The binder, a nanobody, covers a mostly helical surface of an IS200/IS605 family transposase from Aeromonas caviae, where nonpolar side chains lie among acidic and basic ones. All structures and binding effects described here are computed, not measured.

Target sequence: SRHAAYALHVHLVFITKYRKPILGDLHHASFSQCAAEVCRDFGAELKECDGEADHVHMLIEYAPTVQLSVLVISLKAVTSRRLRYDFLDLRGAYSKPVLWT

Starting nanobody: QVQLQESGGGSVQAGGSLRLSCVASGSVSRIYSVDWYRQAPGKQRELVAGITRDGTEYYGDFVKGRFTISRDNAKNTVYLQMDSLKPEDTAVYYCAAFVVSRKTPPYDYWGHGTQVTVSS

Co-folded model of the target and the binder:
């Protein structure tokens, strides 16, 4: 619609490298908080965030002006960095600082 | 672009203290976190401490209780207060800024490093 503001939605699934079942409740909580902050910085909103031991599912509301590919790359990089900082067990799970596939 | 300048390194006797500074310039509003890393000869670079834009602090396990990270937003400066220094803390200490923006992939900017030497 012209002259109307509207929001788009995307479902994202981040799967742990090698599909290792390493994510517990505290990891998911930290992920959700971190992802919400990144979304907010991009002018987007994290609407839902859940998952299991080997993945995270997100529902993200965003404006048409958001560069989704940059948001996705940034979500992966920031959450991987934050989780490895916060949780020693995740630092030992992989030799490189890459958490997601 | 972000530029980082470390200072405050030097030589100190075991048990002493040093305060490292990392001054950021350029596109500083896009910095998500500032970290301190260290690398001794023949060793892998390791995380010492970091602080996020929201003020969350994190520390490497070996550092617990001896070092404190802090930030002065007015000066775009992050500090690492290092107390109770031991000879094994001898290393080059690097400041790194993790930058996130809406239009480009995230990127790490690194300082040139500052030498810390702790003699027994």
């Amino acid at each position: 619609s012209r002259h109307a503001a509207y929001a788009l939605h995307v479902h994202l699934v981040f799967i742990t490298k090698y599909r290792k079942p390493i994510l517990g409740d505290l990891h998911h909580a930290s992920f959700s908080q971190c992802a919400a902050e990144v979304c907010r910085d991009f002018g987007a909103e994290l609407k839902e965030c859940d998952g299991e031991a080997d993945h995270v599912h997100m529902l993200i509301e965003y404006a048409p002006t958001v560069q989704l590919s940059v948001l996705v790359i940034s979500l992966k990089a920031v959450t991987s960095r934050r989780l490895r900082y916060d949780f020693l067990d995740l630092r030992g799970a992989y030799s490189k600082p890459v958490l997601w596939t | 672009q972000v530029q980082l300048q470390e200072s405050g390194g030097g030589s100190v006797q075991a048990g002493g203290s040093l305060r490292l500074s990392c001054v950021a310039s350029g596109s500083v509003s896009r910095i998500y976190s500032v970290d301190w890393y260290r690398q001794a000869p023949g060793k892998q670079r390791e995380l010492v401490a970091g602080i996020t834009r929201d003020g969350t602090e994190y520390y490497g396990d070996f550092v617990k209780g001896r070092f404190t990270i802090s930030r002065d937003n007015a000066k775009n400066t992050v500090y690492l207060q290092m107390d109770s220094l031991k000879p094994e803390d001898t290393a080059v200490y690097y400041c790194a800024a993790f930058v996130v923006s809406r239009k480009t992939p995230p990127y790490d900017y690194w300082g040139h490093g500052t030498q810390v030497t702790v003699s027994s």

Residues are numbered sequentially along each chain, not by an antibody scheme. Mutations are always in the binder, and each round is built on the running best and compared with it.

## Round 1: Y32F and K103N

In CDR1, Y32 packs against target V78 and hydrogen-bonds to R82, while K103 in CDR3 grazes target Q67 and V70. Predicted binding stays about level, and the starting design remains the running best. F32 trades the hydrogen bond for packing on target V38, N103 hydrogen-bonds to Q67, and binder P106 loses contact with A77. These changes may offset one another.

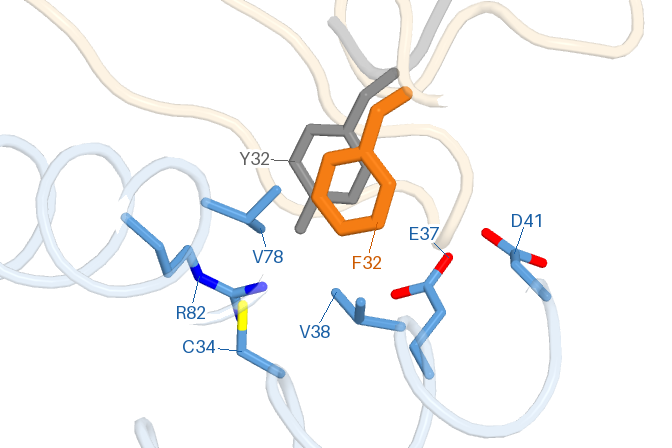
Y32F near target V38, V78 and R82, with the old side chain gray, the new one orange and target residues blue. Dashes in these pictures mark polar contacts in a single prediction; the text counts only contacts that most of the models share.

## Round 2: S101T

S101 in CDR3 only brushes target F42, V70 and S74. The mutation makes no real difference to predicted binding and is dropped. Threonine sits just as loosely, so its extra methyl group apparently finds little to grip.

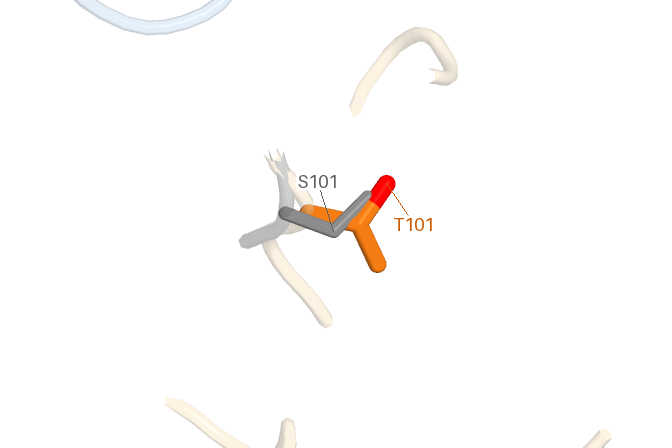
S101T, with no target residue close enough to draw.

## Round 3: D35R and P106D

D35 in CDR1 forms a salt bridge with target R81 and both hydrogen-bonds to and packs on Y85. P106 in CDR3 rests on target I73, S74 and A77. The result is a large predicted loss, with no reliable pose. Either mutation could be responsible: one faces R81 with a like charge, and the other brings a charge to a largely nonpolar patch.

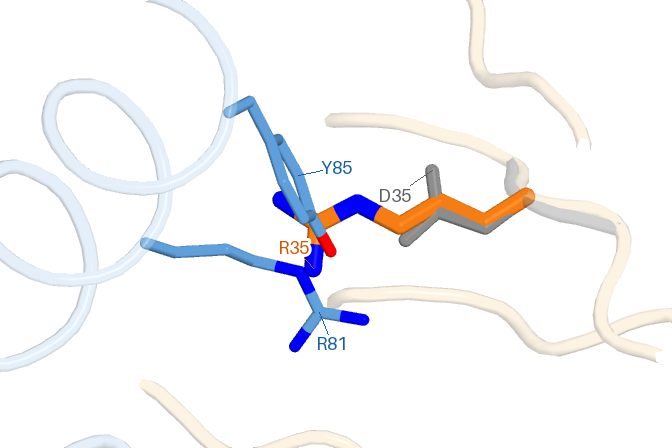
D35R beside target R81 and Y85, with the variant laid onto the earlier pose.

## Round 4: D35W and S101L

These replace D35, the partner of target R81 and Y85, and the loosely placed S101. The variant is a far poorer predicted binder and cannot be placed with confidence. Swapping a salt bridge for a bulky ring is the likelier cause, though leucine is not tested alone.

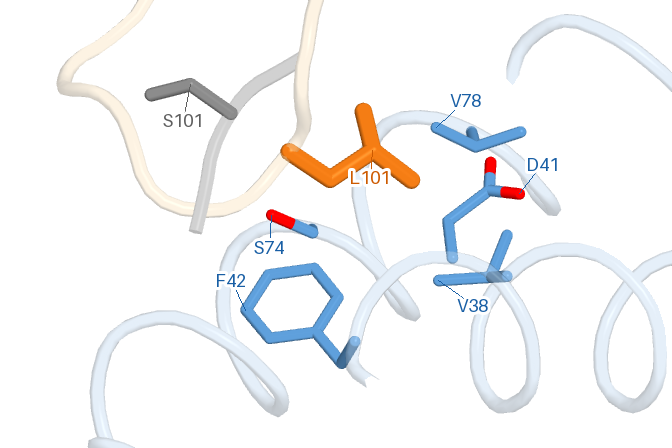
S101L amid target V38, D41, F42, S74 and V78.

## Round 5: T56N and P106S

T56 in CDR2 hydrogen-bonds to and lies against target R82, and P106 covers I73, S74 and A77. A large predicted loss follows, and the pose becomes uncertain. Both mutations remove nonpolar surface, and serine also frees a backbone that proline restrains, but their effects cannot be separated.

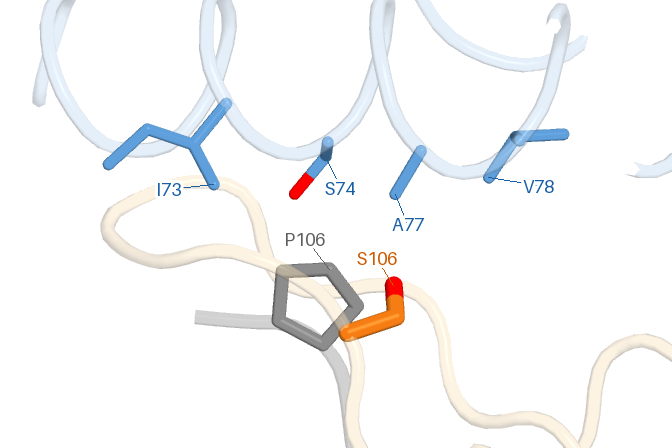
P106S near target I73, S74, A77 and V78, with the variant laid onto the earlier pose.

## Round 6: R30N and T104S

R30 in CDR1 has no lasting contact with the target, and T104 in CDR3 skims target V70. Together the mutations give a predicted gain and become part of the running best. N30 and S104 are just as peripheral, so their contacts do not explain it. Elsewhere, framework D61 gains a salt bridge with target R91, which may contribute.

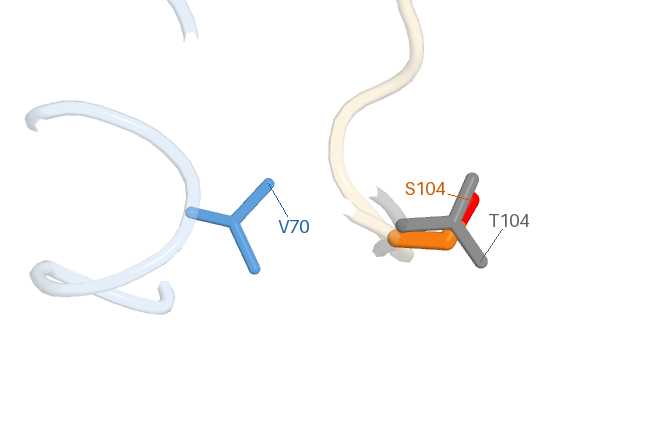
T104S beside target V70.

## Round 7: R53N and Y58D

Within CDR2, R53 forms a salt bridge with target D41, and Y58 packs on target Y85. This pair makes a poorer predicted binder and is set aside. N53 merely grazes R82, while D58 pairs with target R84 and R91 and packs on Y85 and R91. Binder D35 switches from R81 to R84, and the T56 and D61 bonds to R82 and R91 disappear. The interface seems to shift, and its new contacts apparently fail to repay those lost.

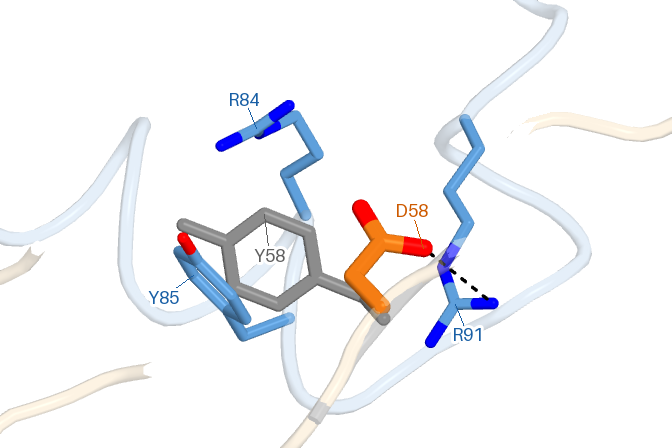
Y58D with target R84, Y85 and R91, with the old binder laid onto the new pose.

## Round 8: D54W and Y59E

In the running best, D54 of CDR2 forms a salt bridge with target R82, and Y59, in the same loop, lightly touches R91. There is no appreciable predicted change, so neither mutation is kept. W54 packs on target E37, and E59 stays marginal. The new packing may compensate for the lost bridge and for the hydrogen bonds to R82 that binder Y32 and T56 also give up.

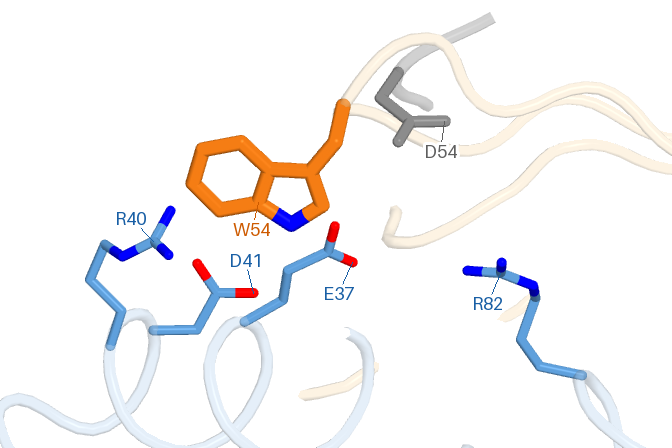
D54W among target E37, R40, D41 and R82.

## Round 9: D54S and S104T

D54 pairs with target R82, and S104, here returning to threonine, skims V70. The variant is about as good a predicted binder as the running best, which stands. S54 makes no steady contact and T104 remains peripheral, suggesting that the D54 salt bridge is dispensable.

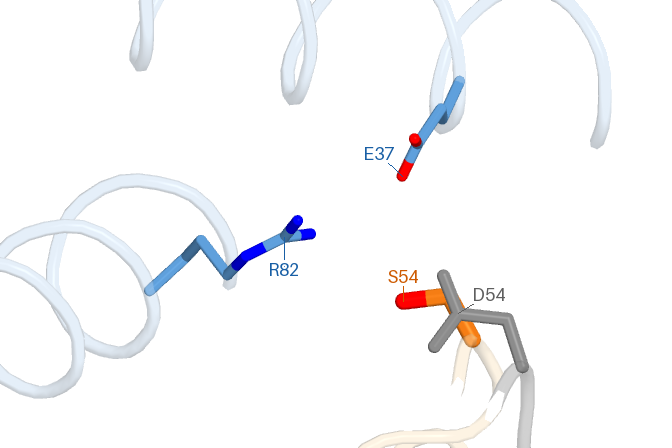
D54S near target E37 and R82.

## Round 10: V100I and K103T

In CDR3, V100 packs on target V78, and K103 brushes Q67 and V70. The outcome is a predicted gain, and both mutations are carried forward. I100 and T103 touch the same residues as before. Isoleucine may fill the space against V78 more fully, but neither mutation can be credited alone.

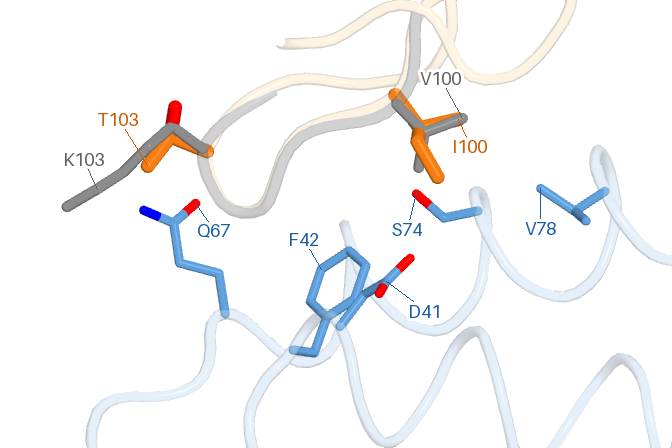
V100I and K103T with target D41, F42, Q67, S74 and V78.

## Round 11: Y58W

Y58 lies against target Y85. Predicted binding holds steady with tryptophan, and tyrosine stays. W58 packs on the same residue, so either aromatic ring seems sufficient.

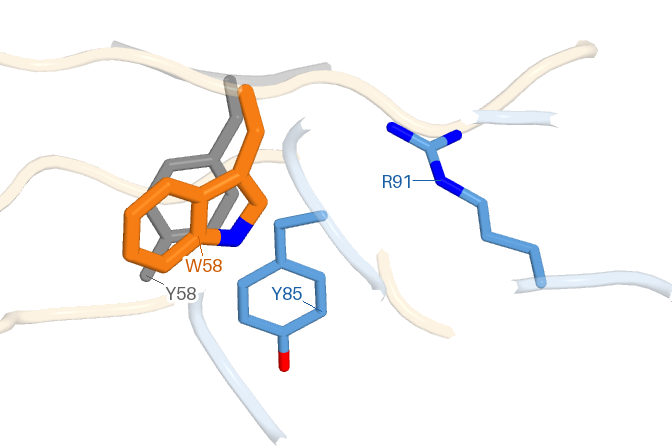
Y58W beside target Y85 and R91.

## Round 12: T56E and F98I

T56 bonds to and packs on target R82, while F98 in CDR3 spans target A77, V78 and R81. The pair brings a large predicted loss and no dependable pose. Isoleucine probably covers less of this central patch than a phenyl ring does, although the glutamate may share the blame.

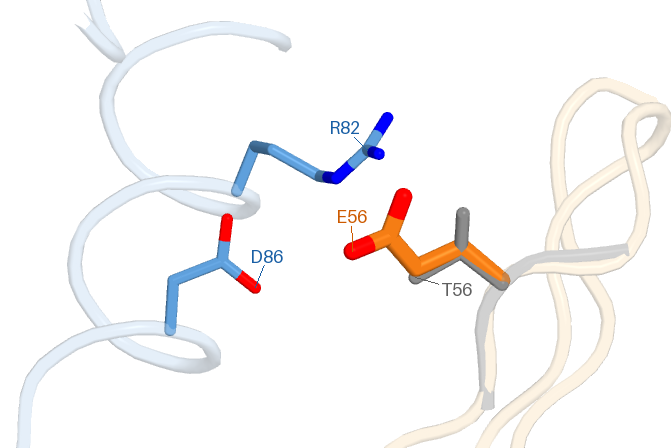
T56E near target R82 and D86, with the variant laid onto the earlier pose.

## Round 13: T56I and P106Q

The residues replaced are T56, on target R82, and P106, on I73, S74 and A77. This is a much poorer predicted binder, without a settled pose. Isoleucine cannot make the side-chain hydrogen bond, and glutamine lacks proline's compact ring; either could matter.

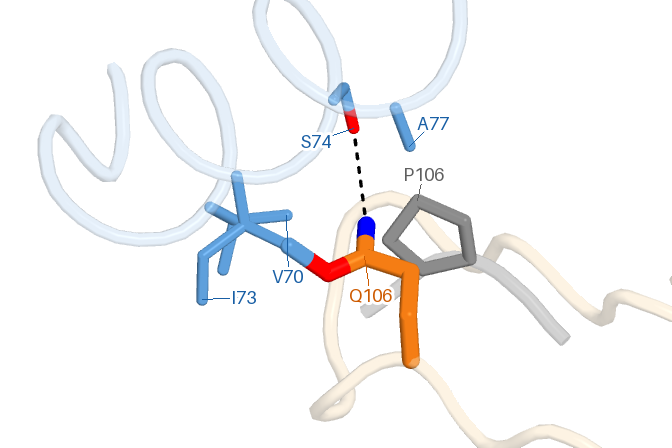
P106Q with target V70, I73, S74 and A77.

## Round 14: Y32S and D108R

Y32 contacts target V78 and R82, and D108 in CDR3 forms a salt bridge with target R81. The predicted loss is large, and no pose is convincing. Serine removes the ring that phenylalanine preserved in round 1, and arginine probably repels R81, so both are plausible causes.

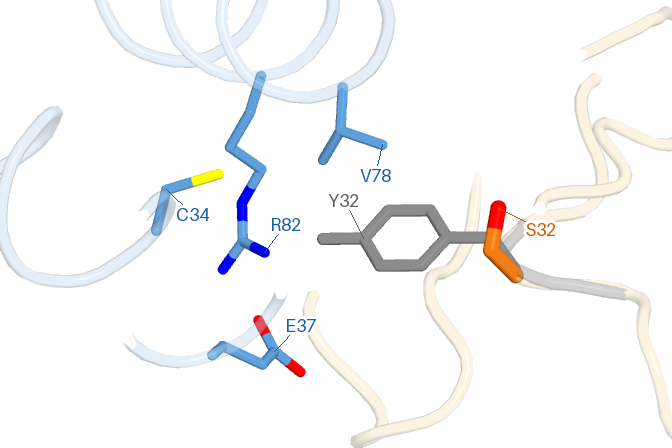
Y32S near target C34, E37, V78 and R82, with the variant laid onto the earlier pose.

## Round 15: T103L

T103 has only glancing contact with target Q67 and V70. Leucine leaves predicted binding essentially unchanged and is not adopted. It makes the same light contacts, as fits a tolerant position on the rim.

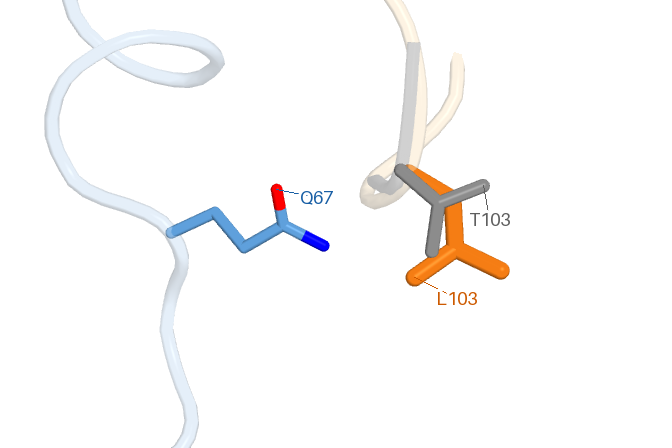
T103L beside target Q67.

## Round 16: P106A

P106 packs on target I73, S74 and A77. On its own, this mutation causes a large predicted loss. A106 barely reaches those residues, suggesting that the ring supplies needed packing and perhaps holds CDR3 in shape. Losing proline could therefore be enough to explain rounds 3, 5 and 13.

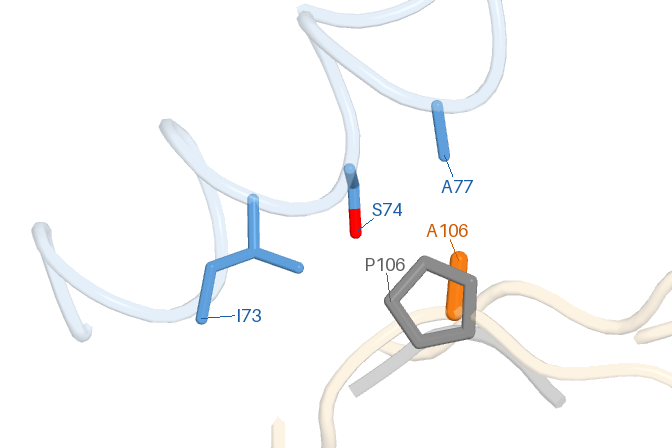
P106A facing target I73, S74 and A77.

## Round 17: Y59L and S101R

Y59 grazes target R91, and S101 brushes F42, V70 and S74. Neither a predicted gain nor a loss emerges, and the running best stands. L59 has no steady contact, and R101 remains marginal. Binder T52 and Y58 gain packing on Y85 and R91 respectively, perhaps balancing the contacts that framework Y37 and L47 lose with Y85 and D61 loses with R91.

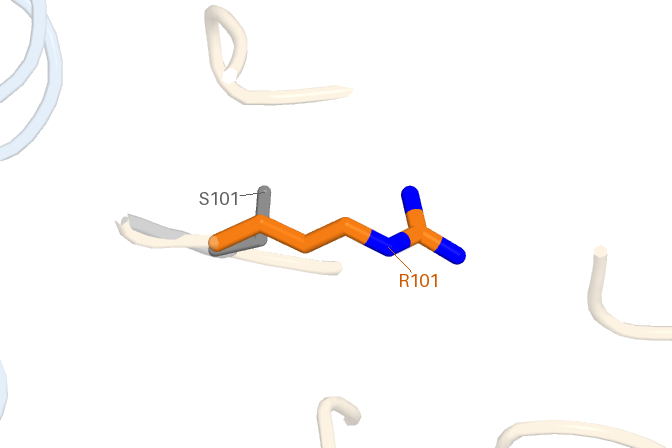
S101R, with no target residue near enough to show.

## Round 18: P106L

A larger nonpolar side chain replaces the proline resting on target I73, S74 and A77. The variant is a far poorer predicted binder, with no trustworthy pose. Taken with alanine, this suggests that the site depends on proline's shape or rigidity, beyond simple hydrophobicity.

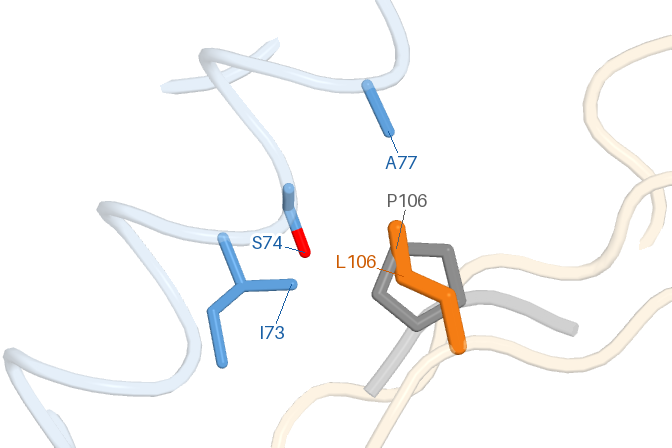
P106L facing target I73, S74 and A77.

## Round 19: T52Y

T52 in CDR2 scarcely touches target R82. Tyrosine delivers a large predicted gain and enters the running best. Y52 packs on R82 and D86 and hydrogen-bonds to D86, while binder R53 gains packing on target E37 and T56 lets go of R82. The longer side chain probably spans a gap that threonine left open, offering a flat face to the arginine and a hydroxyl to the aspartate.

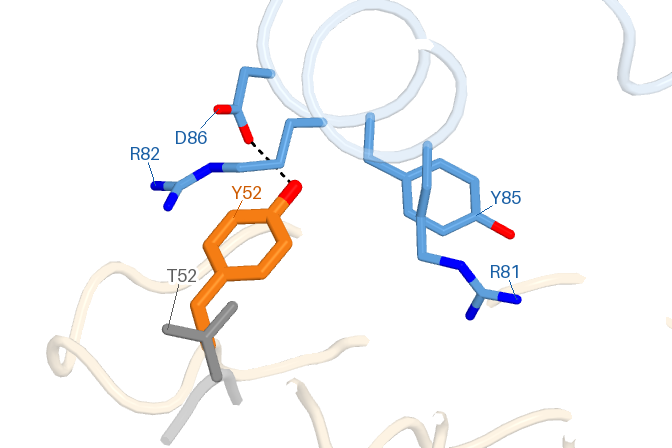
T52Y with target R81, R82, Y85 and D86.

## What the target wants

The overall best design carries R30N, T52Y, V100I, K103T and T104S. It is a far better predicted binder than the start, with a confidently modelled interface.

Final nanobody: QVQLQESGGGSVQAGGSLRLSCVASGSVSNIYSVDWYRQAPGKQRELVAGIYRDGTEYYGDFVKGRFTISRDNAKNTVYLQMDSLKPEDTAVYYCAAFVISRTSPPYDYWGHGTQVTVSS

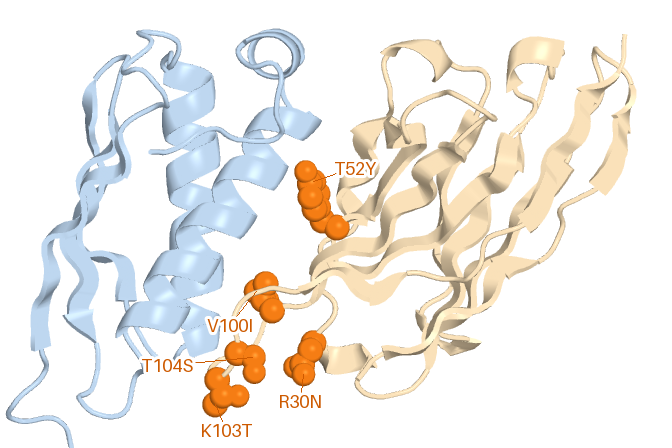
The final complex, with the target pale blue, the binder pale orange and side chains that differ from the start as orange spheres.

The predictions most clearly favor binder proline at 106, against target I73, S74 and A77, and tyrosine at 52, against R82 and D86. Single mutations support both.

Mostly paired mutations suggest the rest. Target V78 suits aromatic rings at binder 32 and 98 and a branched nonpolar residue at 100, while Y85 accepts tyrosine or tryptophan at 58. Charges are best matched, with binder D35 and D108 facing R81, and R53 facing E37 and D41. Binder positions 54, 59, 101, 103 and 104 appear more forgiving.

The predictions argue against replacing P106, putting positive charge opposite R81, adding bulk at 35, or stripping the rings from 32 and 98. They also caution against chasing new salt bridges at the expense of existing contacts.